Side-chain replacements in a nanobody against zebrafish fucose mutarotase

The starting design was a nanobody (VHH) modelled against fucose mutarotase from Danio rerio. All structures and binding effects described here were predicted by computation, and none was measured in a laboratory.

Target sequence: MVILKGIPSVLTPELLYVLAQMGHGDELVLADANFPTSSVCKCGPVEIRADGVRIPELLKAILKLFPLDTYDESAAVMDLVPSDLLKGLKVPIWDQYSELLKQAGSDGNMKPVERFAFYERAKKAFAVVATGETALYGNLIIKKGVIPPEEQC

Starting design: QVQLQESGGGLVQAGGSLRLSCAASGYTFSIKVMAWYRQAPGKEREFVAAISREGKTNYADSVKGRFTISRDNAKNTVYLQMNSLKPEDTAVYYCAASGDGYYYDDDYWGQGTQVTVSS

Predicted structure:
């Protein structure tokens, strides 16, 4: 498989094609290893496999090319179910996501979305990337924005 | 195997109070956590409050200090006391119940009760 200058090799041709097809407001799901990616994708999203890739590495690579939406919530995570919340479960990977979003020009905020609402939103996404991320509650949705004329090639 | 029925919704003026109830029936020994969620028109369902069988609680920041969750284990009933209500609290309120509550566990949901807060 051919590598391109300026494009991280973790971005496969299939993923690059999907990223290029997405329009303003389309959503991409980066799914952790426990997410029911295949079942969700039967409802419409394009299924992309990135087995063995962790979400922070993949997200960093995507954000080199992917403009985040600035008119609305650009990112969302799956909120803890009440039992996990009451057990004091922590999700430290969310701090990594927030920092990467900030480096890409966002405020780093991620909207917590209730689990079943997250599934419904994922069913309407443009694509779901199944990753090897083992963190519990590691799922992330990002929304594509626009590239202003001054930033276009 | 678990059924949840909410009650106590209605119309109330801003600044007022309302108490919601949710009665669980069926195989209630499996229930360890009960919670309230709400959904306003055009918005996604959001967490409000949760309580464990032992009485441990957690609240969304938007309702802390105004809402109190409690439960009566003998009646298998959870309550949400809502004080200092605001128009922003207008939503359908849903009761939820779960066992050990890992995110792949089955949850039980009620049908919802409408709360409308007028200005």
């Amino acid at each position: 498989m051919v590598i391109l200058k300026g494009i991280p090799s973790v971005l496969t041709p299939e993923l690059l094609y999907v990223l290029a097809q997405m329009g303003h407001g389309d959503e991409l799901v980066l799914a952790d290893a426990n997410f029911p990616t295949s079942s969700v994708c039967k409802c419409g999203p394009v299924e992309i496999r990135a087995d063995g890739v962790r979400i922070p590495e993949l997200l960093k690579a995507i954000l080199k090319l992917f403009p985040l939406d600035t008119y609305d919530e650009s990112a969302a995570v799956m909120d803890l179910v009440p039992s996990d919340l009451l057990k004091g479960l922590k999700v430290p990977i969310w701090d990594q996501y927030s920092e990467l979003l900030k480096q890409a020009g966002s405020d780093g905020n991620m909207k917590p979305v209730e689990r079943f609402a997250f599934y419904e939103r994922a069913k309407k996404a443009f694509a779901v990337v199944a990753t090897g991320e083992t963190a519990l509650y590691g799922n992330l949705i990002i929304k594509k924005g626009v590239i202003p004329p001054e930033e276009q090639c | 195997q678990v059924q949840l029925q909410e009650s106590g919704g209605g119309l109330v003026q801003a600044g007022g109070s309302l108490r919601l109830s949710c009665a669980a029936s069926g195989y209630t020994f499996s229930i360890k956590v009960m919670a309230w969620y709400r959904q306003a028109p055009g918005k996604e369902r959001e967490f409000v409050a949760a309580i464990s069988r032992e009485g441990k609680t957690n609240y969304a920041d938007s309702v802390k200090g105004r809402f109190t969750i409690s439960r009566d284990n003998a009646k298998n009933t959870v309550y949400l006391q809502m004080n200092s209500l605001k128009p922003e609290d207008t939503a359908v309120y849903y009761c939820a119940a779960s066992g050990d509550g890992y995110y792949y566990d089955d949850d039980y949901w009620g049908q919802g009760t409408q709360v409308t807060v007028s200005s």

Residues are numbered sequentially along each chain, without an antibody numbering scheme. The nanobody sat against a short target helix, with its Val33, Ala35, Tyr37, Phe47, Ala50, Lys56 and Asn58 gathered around target Pro82, Ser83, Leu85 and Leu86. Its CDR3 loop reached target Arg115, Phe116, Asn34, Leu136 and Tyr137, while framework Glu44 formed salt bridges with target Lys111 and Arg121. Each mutant was compared with the baseline, meaning the best design up to that point.

1. The first mutant combined Tyr104→Ser and Asp107→Trp in CDR3. Tyr104 had hydrogen-bonded to the backbone of target Asn34 and Phe35, and Asp107 had paired with target Arg115 and rested against Phe116. Predicted affinity went up, and this mutant became the baseline. Ser104 only grazed target Arg115, whereas Trp107 lay against target Val81, Pro82 and Phe116. Covering that nonpolar patch may have helped, but the two replacements could not be credited separately.

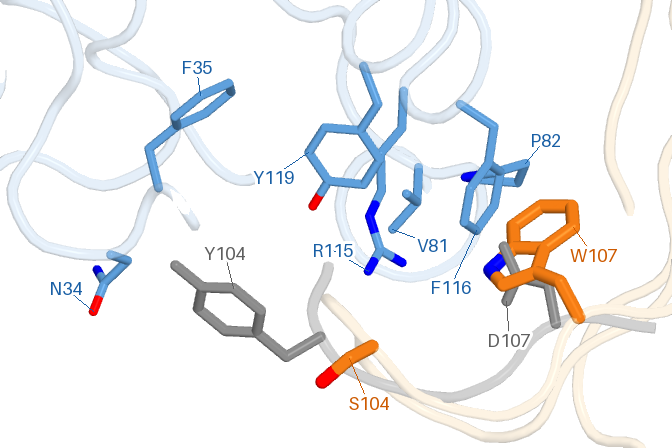
Asp107→Trp and Tyr104→Ser near target Asn34, Val81, Pro82, Arg115 and Phe116, with old side chains gray, new ones orange and target residues blue. The close-ups each come from a single predicted structure, whose polar contacts are dashed; the text counts only contacts that most of the models share.

2. Trp107→Asp removed the ring from target Val81, Pro82 and Phe116 while retaining Ser104. This mutant was expected to bind about as well as the baseline, which stayed in place. Asp107 recovered its salt bridge to target Arg115, and binder Tyr102 gained backbone hydrogen bonds to target Asp84 and Arg115. Polar contacts apparently could stand in for nonpolar packing here.

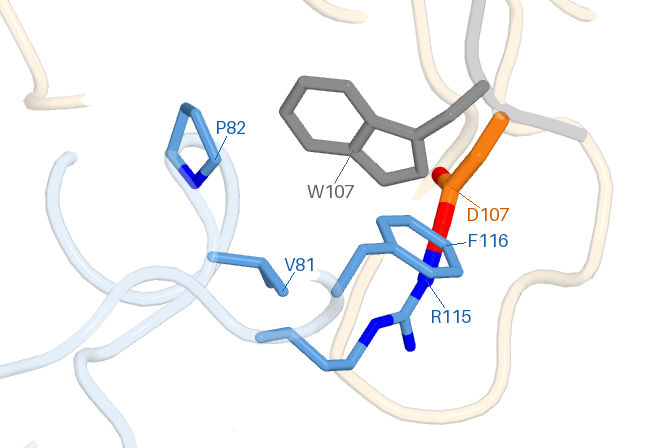
Trp107→Asp beside target Val81, Pro82, Arg115 and Phe116.

3. Val33→Phe in CDR1 was paired with Trp107→Asp. Val33 had nestled against target Pro82, Ser83 and Leu86, and Trp107 against the patch around target Phe116. The pair was predicted to leave the nanobody far less able to bind. No reliable arrangement of the complex emerged, so contacts could not explain the loss, although the tolerance of Asp107 alone cast suspicion on the bulky phenylalanine.

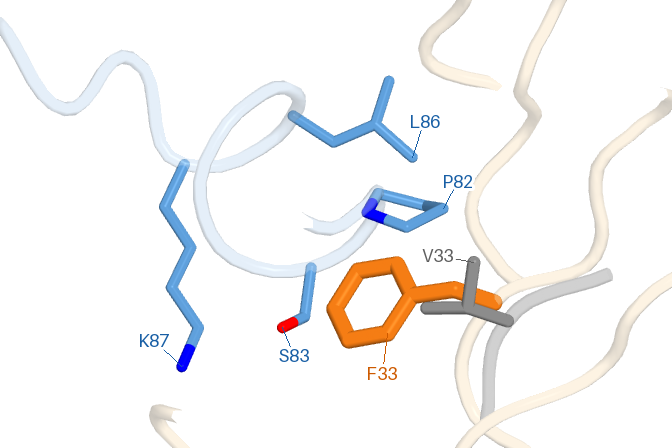
Val33→Phe with target Pro82, Ser83, Leu86 and Lys87.

4. Trp107→Met put a flexible nonpolar chain where the ring had met target Val81, Pro82 and Phe116. The mutant roughly kept its computed affinity and was not adopted. Met107 still reached target Val81 and Pro82 but no longer packed against Phe116, suggesting that an aromatic ring was dispensable at this position.

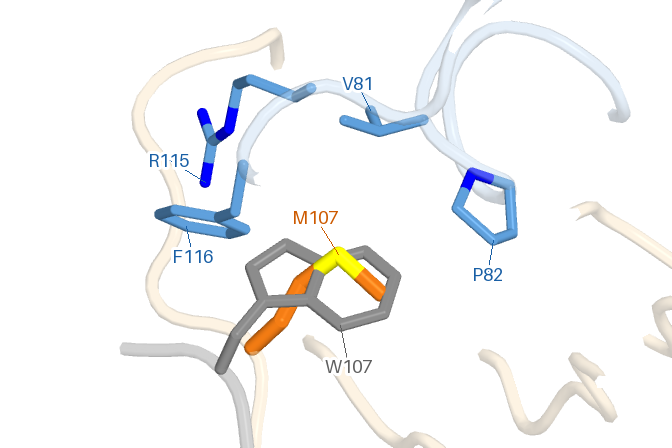
Trp107→Met among target Val81, Pro82, Arg115 and Phe116.

5. Ser104→Tyr restored the original residue where serine had only brushed target Arg115. Relative to the baseline, modelled affinity was neither raised nor lowered, and serine stayed. Tyr104 also made little contact and did not recover its earlier hydrogen bonds. Either replacement from the first mutant could thus be undone alone at little predicted cost, so neither accounted for that gain uniquely.

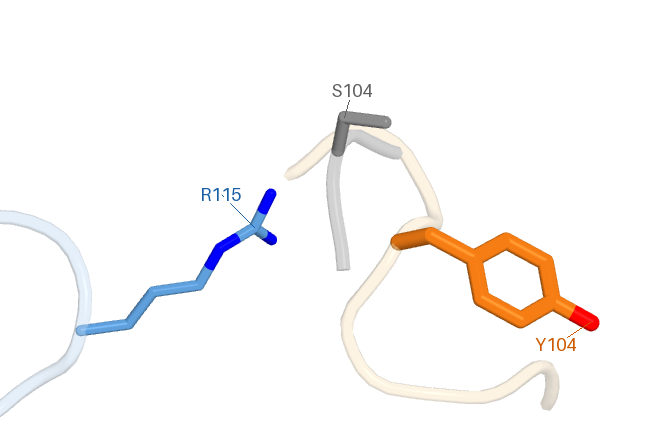
Ser104→Tyr next to target Arg115.

6. Val33→His came together with Thr57→Phe in CDR2. Val33 had contacted target Pro82, Ser83 and Leu86, while Thr57 scarcely reached Leu86. With both applied, predicted binding went down. His33 retained target Ser83 and Leu86 but lost Pro82, as did binder Ala50, and Phe57 remained peripheral. A larger, more polar residue at 33 may have fitted the helix poorly, though its effect was not isolated.

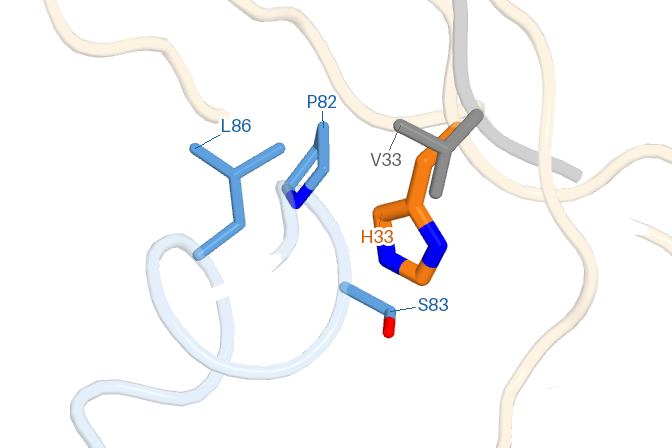
Val33→His beside target Pro82, Ser83 and Leu86.

7. Tyr102→Arg changed a CDR3 residue in light contact with target Asp84, Arg115 and Tyr137. Predicted affinity stayed about the same, and tyrosine was retained. Arg102 formed a salt bridge with target Asp84 and a backbone hydrogen bond to Arg115. Elsewhere the binder lost contacts with target Pro82, Leu85 and Lys111, which may have cancelled the benefit of the new charge pair.

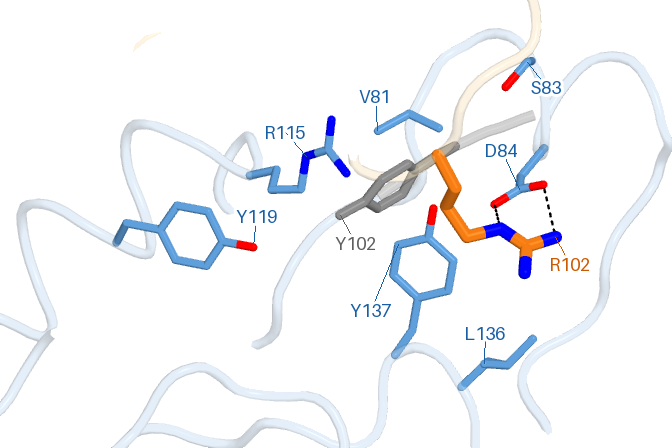
Tyr102→Arg near target Asp84, Arg115, Leu136 and Tyr137.

8. Gly99→Val added a branched side chain in CDR3, where glycine had hardly touched target Ser83. This mutant was expected to bind far less avidly than the baseline. It could not be placed on the target with confidence, leaving no contacts to interpret. Glycine permits tight spacing and backbone angles that valine disfavors, and the loop may have depended on either.

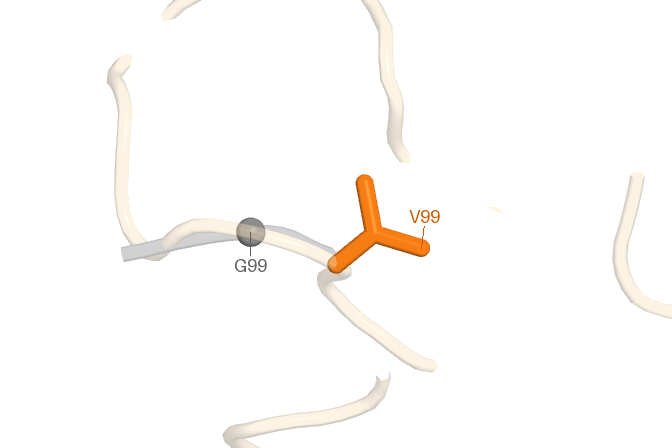
Gly99→Val, with no target residue close enough to be drawn.

9. Val33→Phe was next made alone, at the position facing target Pro82, Ser83 and Leu86. It was predicted to leave the nanobody less able to bind, and again no dependable model of the complex resulted. Together with the histidine mutant, this suggested that the space against the helix suited a small branched side chain better than a ring.

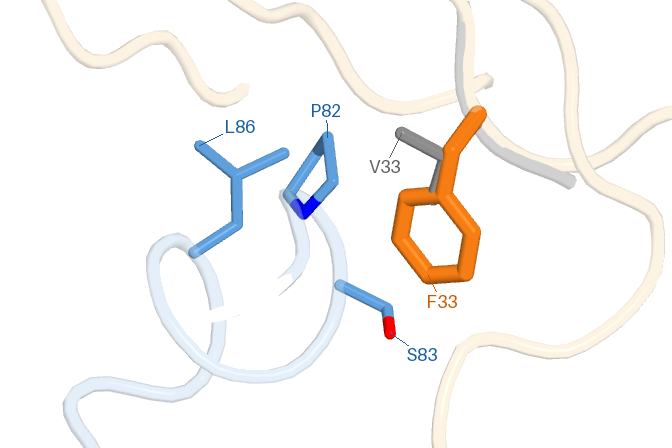
Val33→Phe alongside target Pro82, Ser83 and Leu86.

10. Tyr102→Ser shortened the residue that had skimmed target Asp84, Arg115 and Tyr137. The mutant lost computed affinity. Ser102 made only glancing contact with target Ser83 and Lys87. Despite new contacts from binder Asp100 and Asp105, Val33 lost its packing on target Pro82, and Trp107 its packing on target Phe116. Since arginine had been tolerated, a large side chain at 102 may have helped to position the loop.

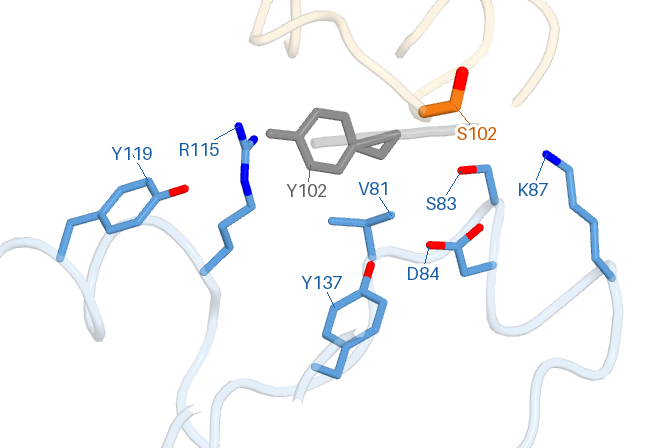
Tyr102→Ser near target Ser83, Asp84, Lys87, Arg115 and Tyr137.

11. Asn58→Ile replaced a polar CDR2 residue lying against target Leu85. Relative to the baseline, predicted affinity was raised, and Ile58 was carried forward. It contacted both Leu85 and Leu86 of the target. A branched hydrocarbon probably suited these leucines better than an amide, to which their side chains could offer no hydrogen bonds.

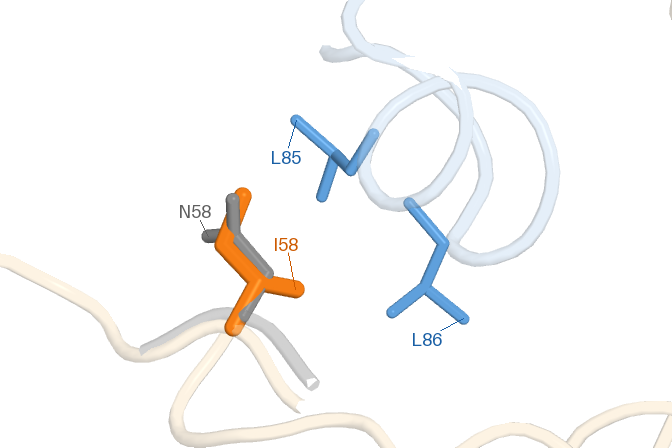
Asn58→Ile beside target Leu85 and Leu86.

12. Lys56→Trp altered a CDR2 residue that had leaned on target Leu86 and hydrogen-bonded to its backbone. With this replacement, modelled binding probably went down. Trp56 lacked the hydrogen bond and scarcely met the leucine, and binder Val33 lost its packing on target Pro82. The added nonpolar bulk seemingly found little to cover.

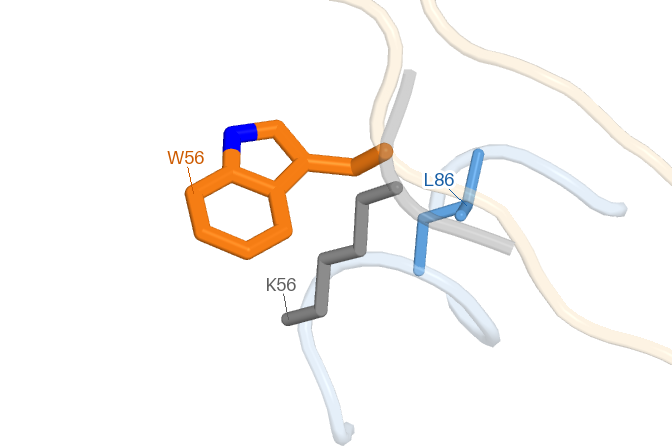
Lys56→Trp next to target Leu86.

13. Tyr103→Phe removed a hydroxyl from a CDR3 residue that, in the baseline, only grazed target Asn34 and Arg115. Predicted affinity went up, and the mutant became the baseline. Phe103 settled against target Leu136, plausibly because the ring could occupy a nonpolar spot more easily without a hydroxyl needing water or a bonding partner.

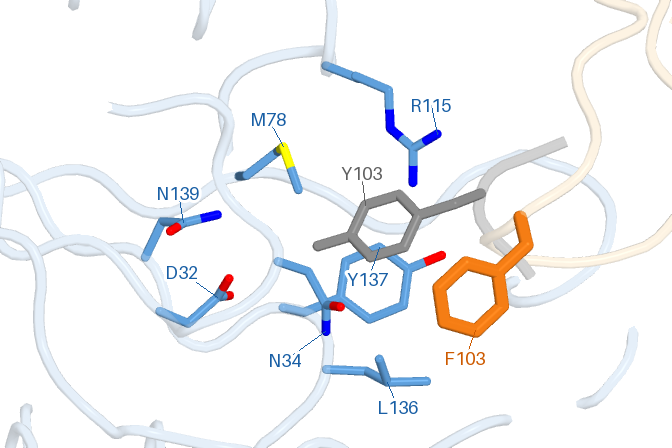
Tyr103→Phe among target Asn34, Met78, Arg115, Leu136 and Tyr137.

14. Asp100→Glu lengthened the CDR3 side chain that had formed a salt bridge with target Lys87. This mutant was expected to bind much as the baseline did, and aspartate stayed. Glu100 made the same bridge, the flexible lysine presumably accommodating the extra methylene group.

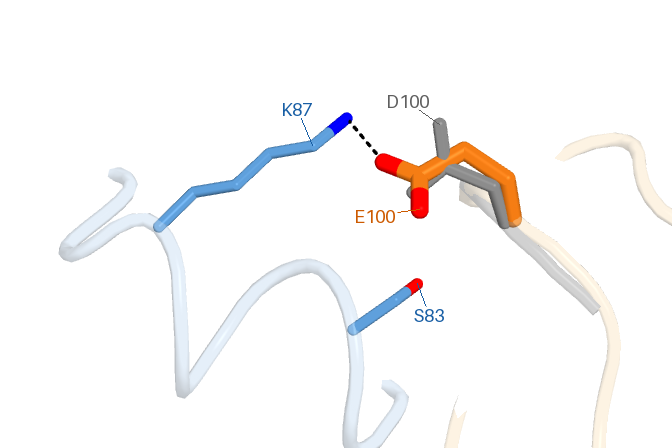
Asp100→Glu with target Ser83 and Lys87.

15. Ile58→Val was combined with Trp107→Asp. Ile58 had spanned target Leu85 and Leu86, and Trp107 had covered target Val81, Pro82 and Phe116. The pair was predicted to leave the nanobody far less able to bind. Val58 held only target Leu86, while Asp107 paired with target Arg115 and kept Phe116. Binder Arg45 also lost a salt bridge to target Glu114. Asp107 had been tolerated in an earlier baseline, so the shorter residue at 58, or reduced packing at both sites together, may have been responsible.

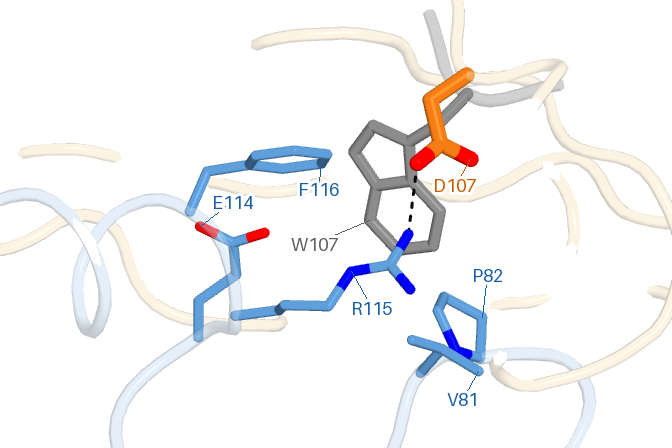
Trp107→Asp near target Val81, Pro82, Glu114, Arg115 and Phe116.

The best design overall was mutant 13, carrying Asn58→Ile, Tyr103→Phe, Tyr104→Ser and Asp107→Trp. It was predicted to bind far better than the starting design, and its interface was modelled with moderate confidence.

Final design: QVQLQESGGGLVQAGGSLRLSCAASGYTFSIKVMAWYRQAPGKEREFVAAISREGKTIYADSVKGRFTISRDNAKNTVYLQMNSLKPEDTAVYYCAASGDGYFSDDWYWGQGTQVTVSS

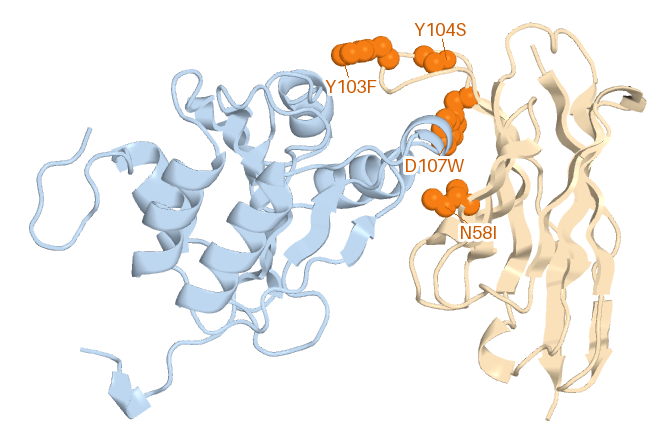
The whole final complex, with the target pale blue, the binder pale orange and side chains that differ from the start as orange spheres.

The predictions favored close nonpolar packing around target Pro82, Leu85 and Leu86, with a compact valine at binder position 33 and isoleucine at 58, probably helped by the hydrogen bond from Lys56 to the target backbone. In CDR3 they favored glycine at 99, a large residue such as tyrosine or arginine at 102, and phenylalanine at 103 against target Leu136. Either acidic residue served at 100 opposite target Lys87, and 104 accepted serine or tyrosine alongside Trp107. Tryptophan or methionine suited 107 beside target Val81 and Pro82, whereas aspartate matched them only when introduced alone. The predictions argued against a ring at 33, valine at 99, serine at 102, probably tryptophan at 56, and giving up nonpolar contact at 58 and 107 together.